A leucine sits near the end of the target's first helix, beside a glycine, offering a greasy surface for a binder to gather around. Our target is a CO dehydrogenase flavoprotein C-terminal domain-containing protein from Streptomycetaceae, possibly just one domain of it.

Here is the target: MDQDAVMRAKVLLLGANRRVVRGPRGLSAYRVLTGVNPEVYGSKLVKVLVEAGRSPRVAELPQARVALLEEAVAVARGLSPANPYRARMLALAVAALDEEQGASETS

And here is our starting design, a helical minibinder of 81 residues: SRKRYFRLARELVKLLKKYAKSLPPSKRAAKLARRVKKLEKAFKEYAKALKSGDEKRIRKALKRFFKRLGKVEPLVFAPLD

The predicted pose of the binder on its target:
């Protein structure tokens, strides 16, 4: 893992002064940081991935939406059972993926 | 690379101090303030070690800085809601 990229991601997140930094900047930073410390950053990565899957940016891209939501499920599943946010994040990600796949089946 | 990393670490400590001061009083805020104070001390030692050029001192100071940073990160970046 690139040590400078890890530090830049931390500076970006803190400098934004938000509880959750959403959108492409947050997504990029949380992906980097979850790679080295999933227990601290992974729950927010799940939130940002689910929101990215609902954004106008992928409104006409169902394969991109599913990919983002599948990543969210995988991140949540990868959290330690001892992580207090795991169950809620997994439920959030699974529900979002099920909703997306249910919509795809009805069309 | 060493100069760029030092500037990033300096900025991170500055932002963490600002964030910690912005929080309303709480047990978590008090714990964060104490950990950020220790982190700043470790950063100052890292800065001194870099100035000295002593590679063993630099590695030791950086290891300590990372240890202190690891104790701060959950209080800042983990979900609270």

That leucine is the target's L14, and the binder approaches the site with its first helix, its third helix and its tail. Every structure and effect we discuss is computed by modelling, with nothing measured. Each round mutates the best design so far, which we call the parent sequence.

## Round 1: A9→S

We begin with A9→S in the binder's first helix, where the alanine only grazes the target's M7. Predicted affinity is essentially maintained. Serine grazes M7 too, so this position probably sits too far out for a hydroxyl to matter. We keep the starting design.

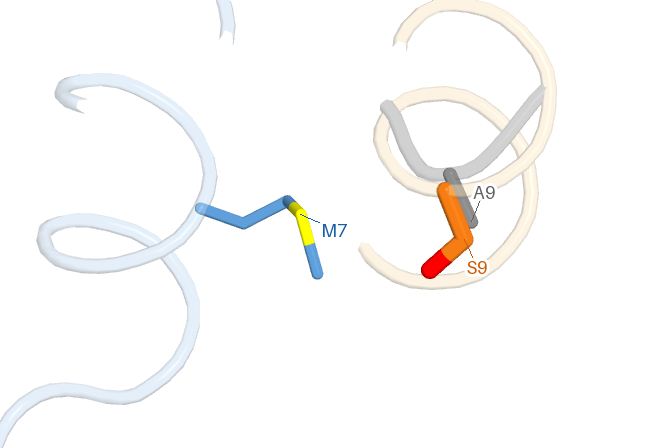
A9→S beside the target's M7, with the old side chain gray, the new one orange and the target's residues blue. These views use one predicted model apiece and draw its polar contacts as dashes; some don't hold up in repeat predictions, and the text doesn't count them.

## Round 2: F77→W

The binder's F77, in its third helix, rests against the target's L13, L14 and Y41, while its backbone hydrogen bonds to K44. Following F77→W, the modelled complex is more stable.

Tryptophan keeps those contacts and also reaches K10. The tail adjusts as well: the binder's P79 moves its backbone hydrogen bond from the target's Y85 to K44. The larger ring plausibly covers more of this hydrophobic patch. W77 joins the parent sequence.

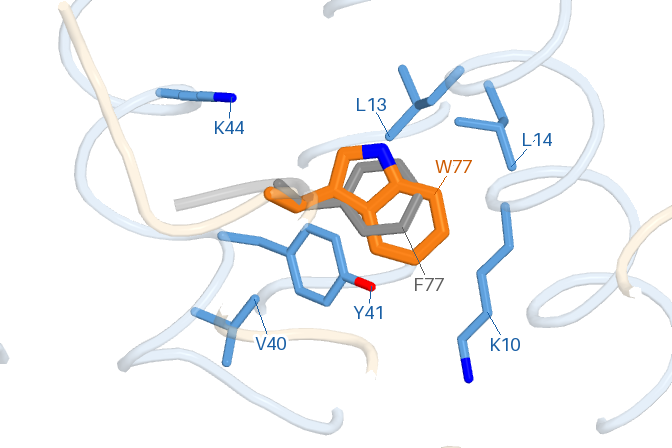
F77→W among the target's K10, L13, L14, V40, Y41 and K44.

## Round 3: L80→M

Now to the tail, with L80→M. The leucine lies against the target's K44, Y85 and M89, with a backbone hydrogen bond to Y85. This mutation leaves predicted affinity about as it is. Methionine keeps all that and extends to S43 and K47, but brushing polar residues may earn little. L80 stays.

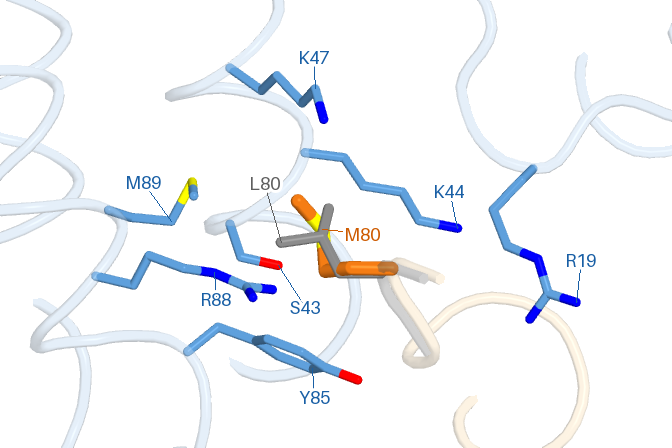
L80→M with nearby target residues, including S43, K44, K47, Y85 and M89.

## Round 4: L15→I

The binder's L15 leans on the target's V11 and L14. Here's what L15→I does: it lowers predicted affinity sharply. The model can no longer place the binder with confidence, so we have no new contacts to read. Isoleucine branches closer to the backbone, which may fit poorly where the two helices meet. We keep leucine.

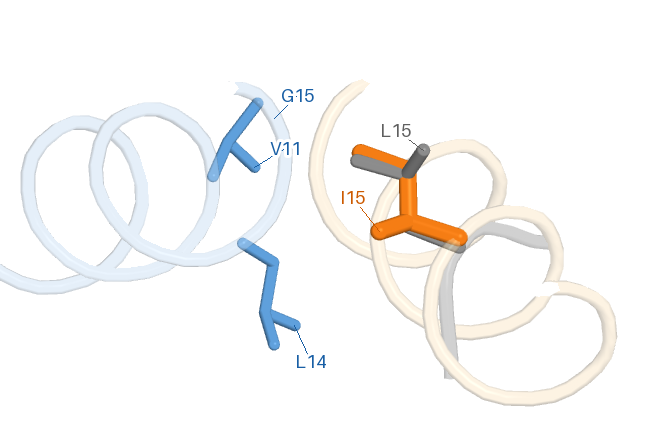
L15→I facing the target's V11, L14 and G15.

## Round 5: Y5→K + P79→W

Next we pair Y5→K + P79→W. The binder's Y5 touches the target's Q3 and M7, and P79 makes its backbone hydrogen bond to K44. Predicted affinity worsens.

K5 hydrogen bonds to Q3, forms a salt bridge with D4 and still touches M7, while W79 adds nothing to the backbone bond. The binder's Y19 loses the target's L14. Losing the aromatic ring or the proline's stiffness could be responsible; we cannot separate them. Neither mutation is kept.

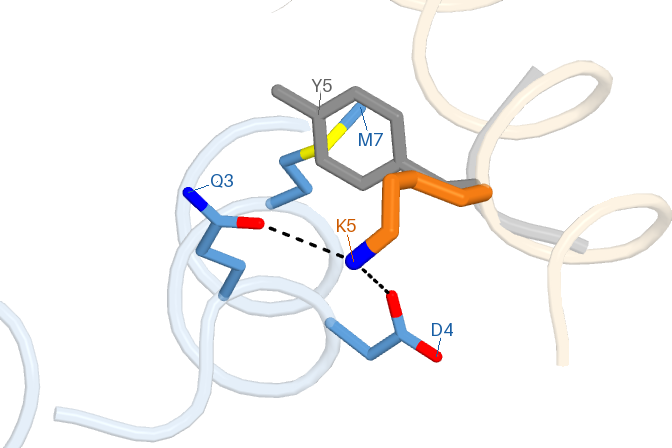
Y5→K near the target's Q3, D4 and M7.

## Round 6: L16→I

Back in the first helix, the binder's L16 sits against the target's L14. Following L16→I, the complex is predicted to be more stable.

Isoleucine touches the same L14, and the differences appear elsewhere. The binder's Y5 gains the target's D4, L15 gains G15, and E73 hydrogen bonds to N37 while nestling less against K10. Perhaps the new shape seats the helices better, though the local contacts alone don't explain it. The parent sequence now carries I16 and W77.

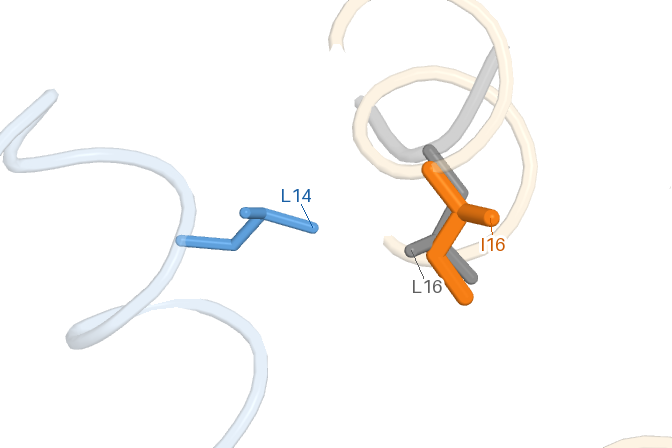
L16→I beside the target's L14.

## Round 7: L69→W

The binder's L69, in the third helix, only skims the target's M7 and K10. The mutation L69→W weakens predicted affinity greatly.

Tryptophan does reach K10 and L14. But the binder's Y19 and V76 both lose L14, and P74 loses V40. The bulky ring seems to wedge into an occupied space and displace its neighbours. We keep L69.

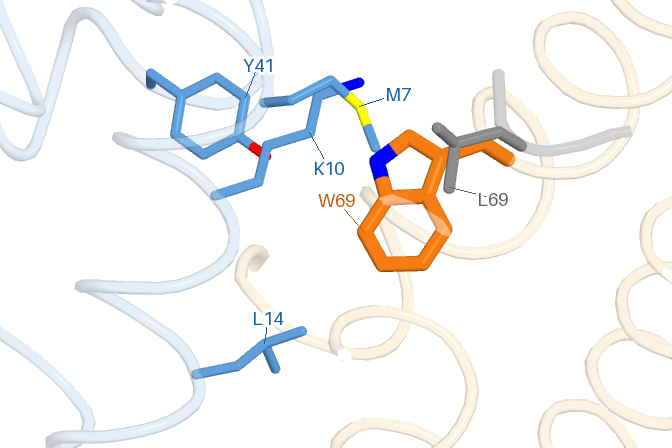
L69→W among the target's M7, K10, L14 and Y41.

## Round 8: L80→M

We meet L80→M again, now alongside I16, with the leucine still against the target's K44, Y85 and M89. Here's what it does this time: it keeps predicted affinity roughly unchanged. Methionine again adds S43 and K47, suggesting that either hydrophobic side chain serves this spot. The parent sequence keeps leucine.

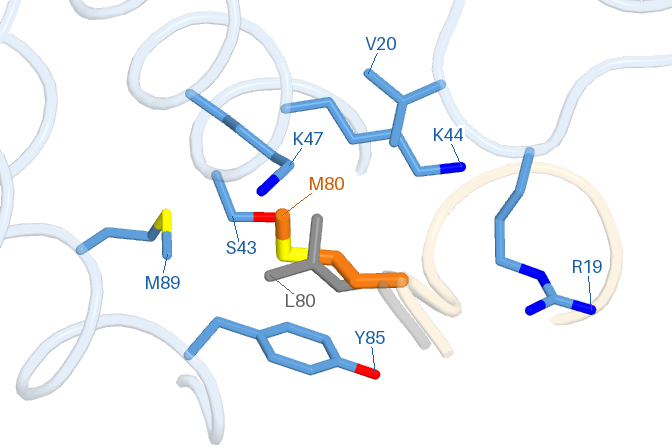
L80→M with surrounding target residues, including S43, K44, K47, Y85 and M89.

## Round 9: R68→K

Consider R68→K in the binder's third helix, where the arginine makes no lasting contact with the target. Predicted affinity holds about steady. Lysine makes none either and preserves the charge, so the interface presumably feels little difference. R68 remains.

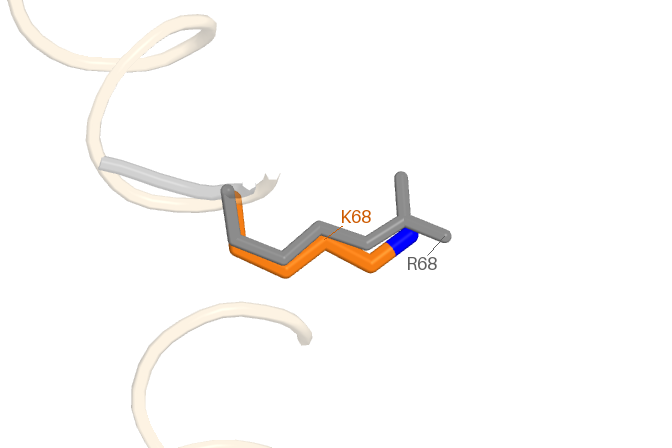
R68→K, with no target residue close enough to be drawn.

## Round 10: I16→Y

We return to the binder's I16, resting on the target's L14. Following I16→Y, the modelled complex is far less stable.

Tyrosine still touches L14, but the binder's V76 loses that leucine, W77 loses K10, and E73 gives up its hydrogen bond to N37. A large ring probably crowds the cluster around L14. Isoleucine stays.

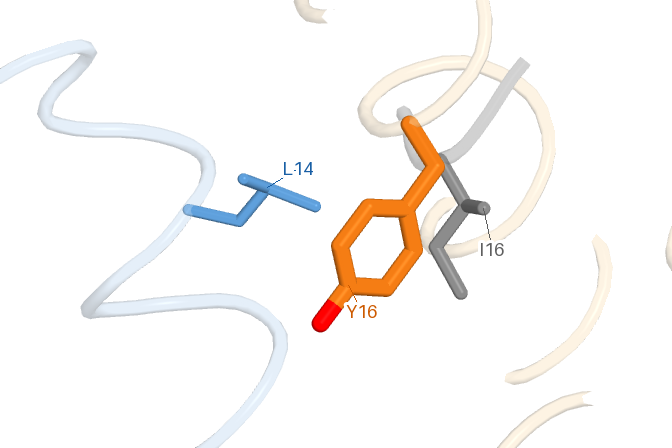
I16→Y beside the target's L14.

## Round 11: L12→W + Y19→I

Both mutations in L12→W + Y19→I lie in the binder's first helix. L12 contacts the target's M7, K10 and V11, and Y19 contacts L14. Together they weaken predicted affinity severely.

W12 adds L14 to the old contacts, and I19 still touches it. However, the binder's L15 loses V11, and contacts rearrange around the target's D4. The tryptophan may be shifting the helix, but the smaller residue at 19 could also contribute. We discard both.

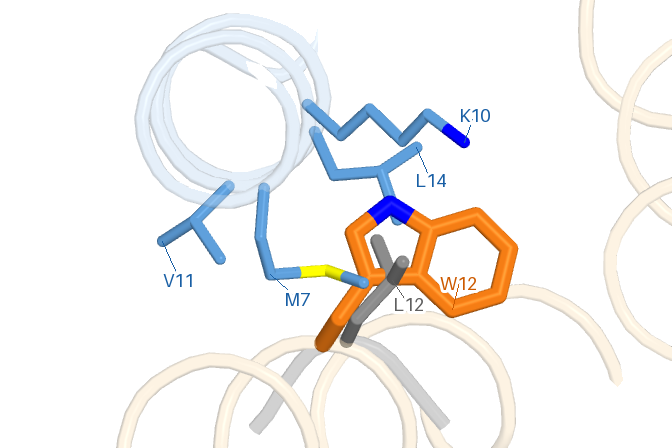
L12→W against the target's M7, K10, V11 and L14.

## Round 12: L15→K

The binder's L15 now touches the target's V11, L14 and G15. What does L15→K do? It lowers predicted affinity.

Lysine reaches those same residues, presumably with its hydrocarbon stem, but brings a charge to a nonpolar patch. Taken with the isoleucine result, this suggests the position needs both leucine's shape and its hydrophobicity. We keep L15.

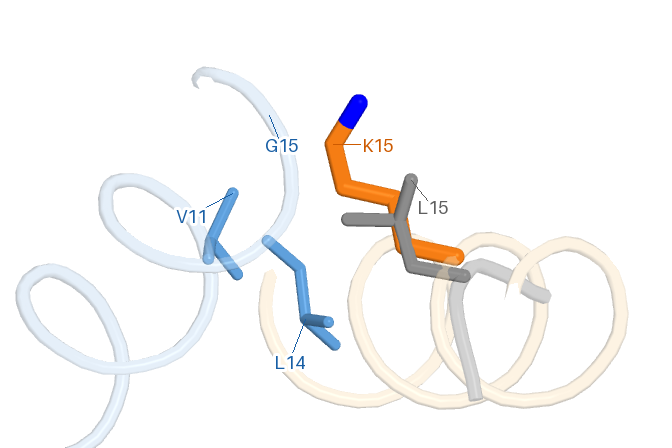
L15→K facing the target's V11, L14 and G15.

## Round 13: E11→F + E73→Y

In E11→F + E73→Y, two binder glutamates become aromatic. E11 just brushes the target's V11. E73 forms a salt bridge with K10, hydrogen bonds to N37 and Y41, and lies against Y41. Predicted affinity worsens drastically.

No reliable binding arrangement emerges. Removing the carboxylate from that polar network is the natural suspect, though we cannot clear F11. Both glutamates stay.

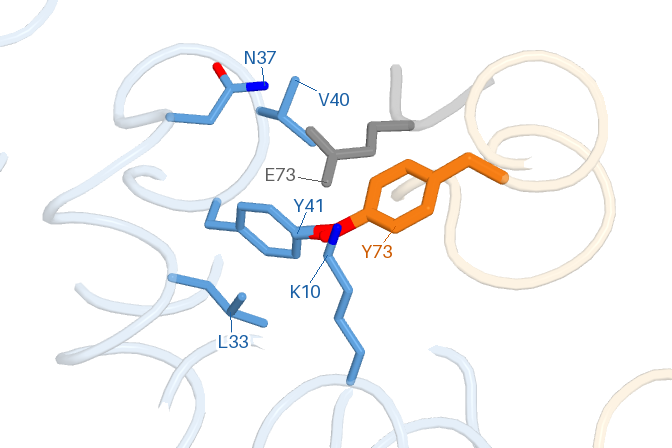
E73→Y among the target's K10, L33, N37, V40 and Y41.

## Round 14: P74→S

The binder's P74, in the third helix, sits against the target's V40. Following P74→S, the predicted complex is much less stable.

Serine hardly reaches V40, and the neighbouring E73 loses its hydrogen bond to N37 and its snug fit against Y41. Proline probably supplies both a nonpolar surface and a backbone shape that positions this stretch. We keep it.

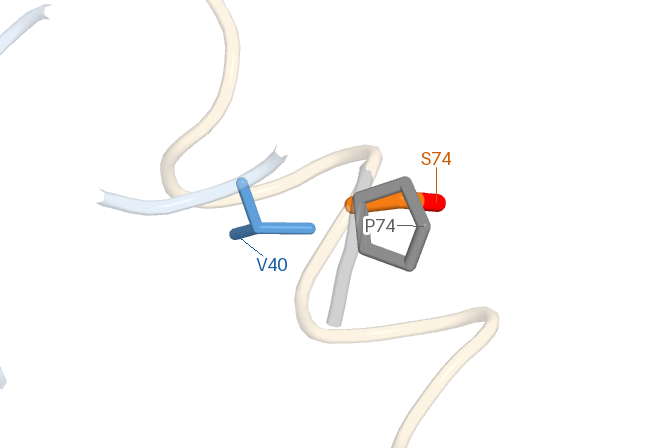
P74→S next to the target's V40.

## Round 15: I16→T

Now I16→T, again at the binder's isoleucine that contacts the target's L14. This mutation weakens predicted affinity greatly.

Threonine only grazes L14, while the binder's V76 loses L14 and A78 loses V40. Threonine branches like isoleucine but is smaller and polar, so branching alone seems insufficient without hydrophobic bulk. I16 remains.

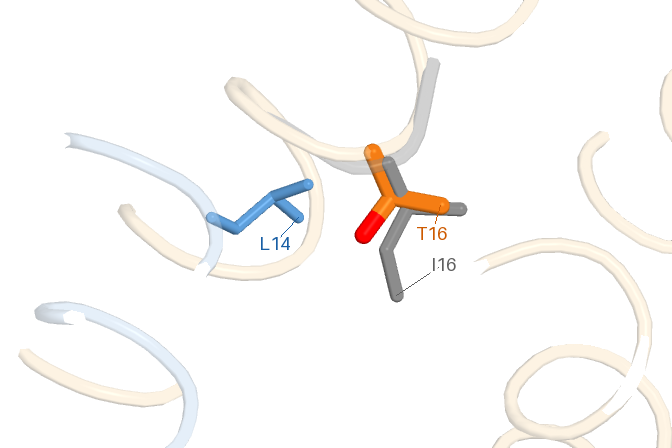
I16→T beside the target's L14.

## Round 16: E11→Q

The binder's E11 makes only a glancing contact with the target's V11. Here's what E11→Q does: it keeps predicted affinity about the same. Glutamine settles more closely against V11, yet neither that contact nor the missing charge appears to count for much. The parent sequence is unchanged.

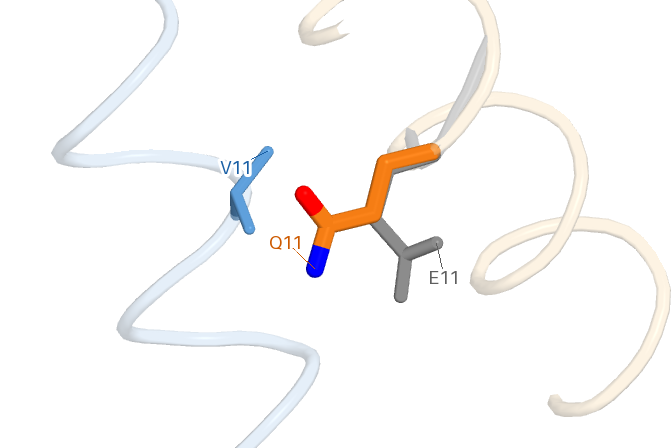
E11→Q near the target's V11.

## Round 17: Y5→E + I16→M

Take Y5→E + I16→M. The binder's Y5 covers the target's Q3, D4 and M7, and I16 touches L14. Predicted affinity falls steeply.

E5 retains only a faint contact with Q3, and its charge may be unwelcome near D4. M16 still meets L14, but the binder's V76 loses it, as happened with tyrosine and threonine at 16. Either mutation could be costly, and neither goes forward.

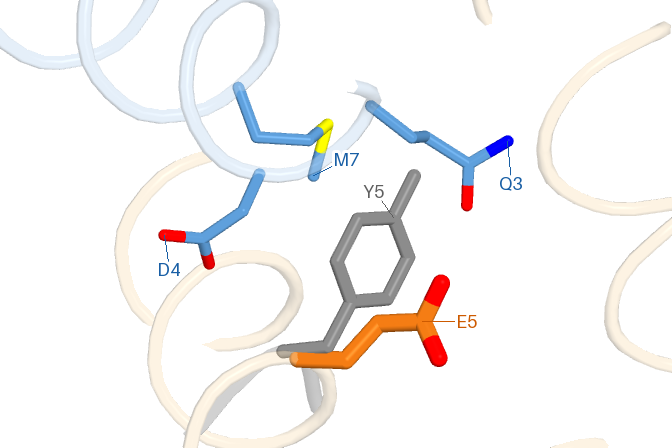
Y5→E near the target's Q3, D4 and M7.

## Round 18: W77→F + A78→M

Our pair here is W77→F + A78→M. The binder's W77 contacts the target's K10, L13, L14 and Y41, with a backbone hydrogen bond to K44, and A78 touches V40. Following these mutations, the modelled complex is more stable.

F77 keeps all the tryptophan's contacts, including K10, while M78 stretches beyond V40 to P84 and Y85. The binder's E73 lies against K10 again and loses its bond to N37. Since tryptophan beat phenylalanine earlier, methionine's hydrophobic reach is a plausible source of the gain, but we never see it alone. Both mutations are kept.

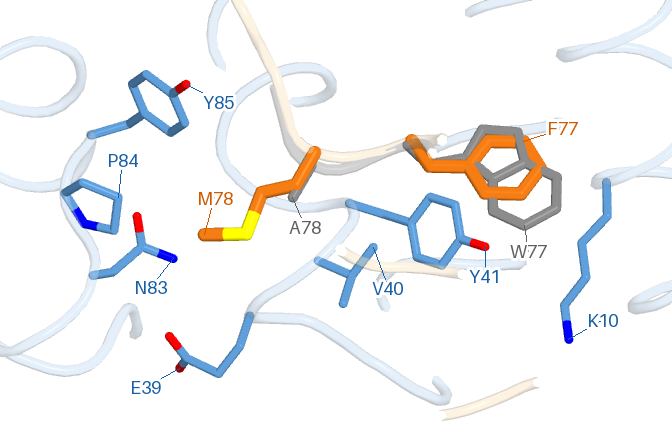
W77→F + A78→M among the target's K10, E39, V40, Y41, N83, P84 and Y85.

## What this target wants

That gives us the best design overall: SRKRYFRLARELVKLIKKYAKSLPPSKRAAKLARRVKKLEKAFKEYAKALKSGDEKRIRKALKRFFKRLGKVEPLVFMPLD

It differs from the start only by L16→I + A78→M, since position 77 has returned to phenylalanine. Its predicted binding is far better, and the modelled interface is confident.

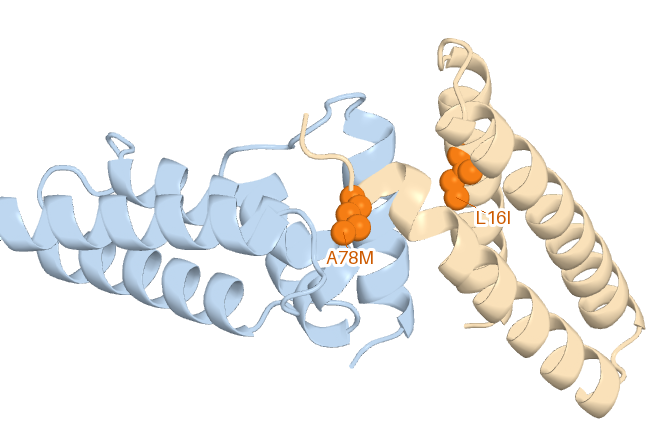
The whole final complex, with the target pale blue, the binder pale orange and the side chains that differ from the start as orange spheres.

The predictions favor a closely fitted hydrophobic cluster around the target's L14. On the binder, that means leucine at 15, isoleucine at 16 and an aromatic ring at 77, with Y19 and V76 alongside. They also favor proline at 74 against the target's V40 and, with less certainty, methionine at 78 reaching P84 and Y85.

The binder's Y5 and L12 cover the target's M7, and E73 pairs with K10 and Y41. These look worth keeping, as does Y19, although each changes only in paired mutations. In the tail, leucine or methionine at 80 serves against Y85 and M89, while positions 9, 11 and 68 tolerate the mild substitutions we see.

The predictions disfavor large rings at 16 or 69, small polar residues at 16 or 74, and isoleucine or lysine at 15. Extra contacts alone are a poor guide here: the favored side chains fill their own space while leaving their neighbours in place around the target's L14.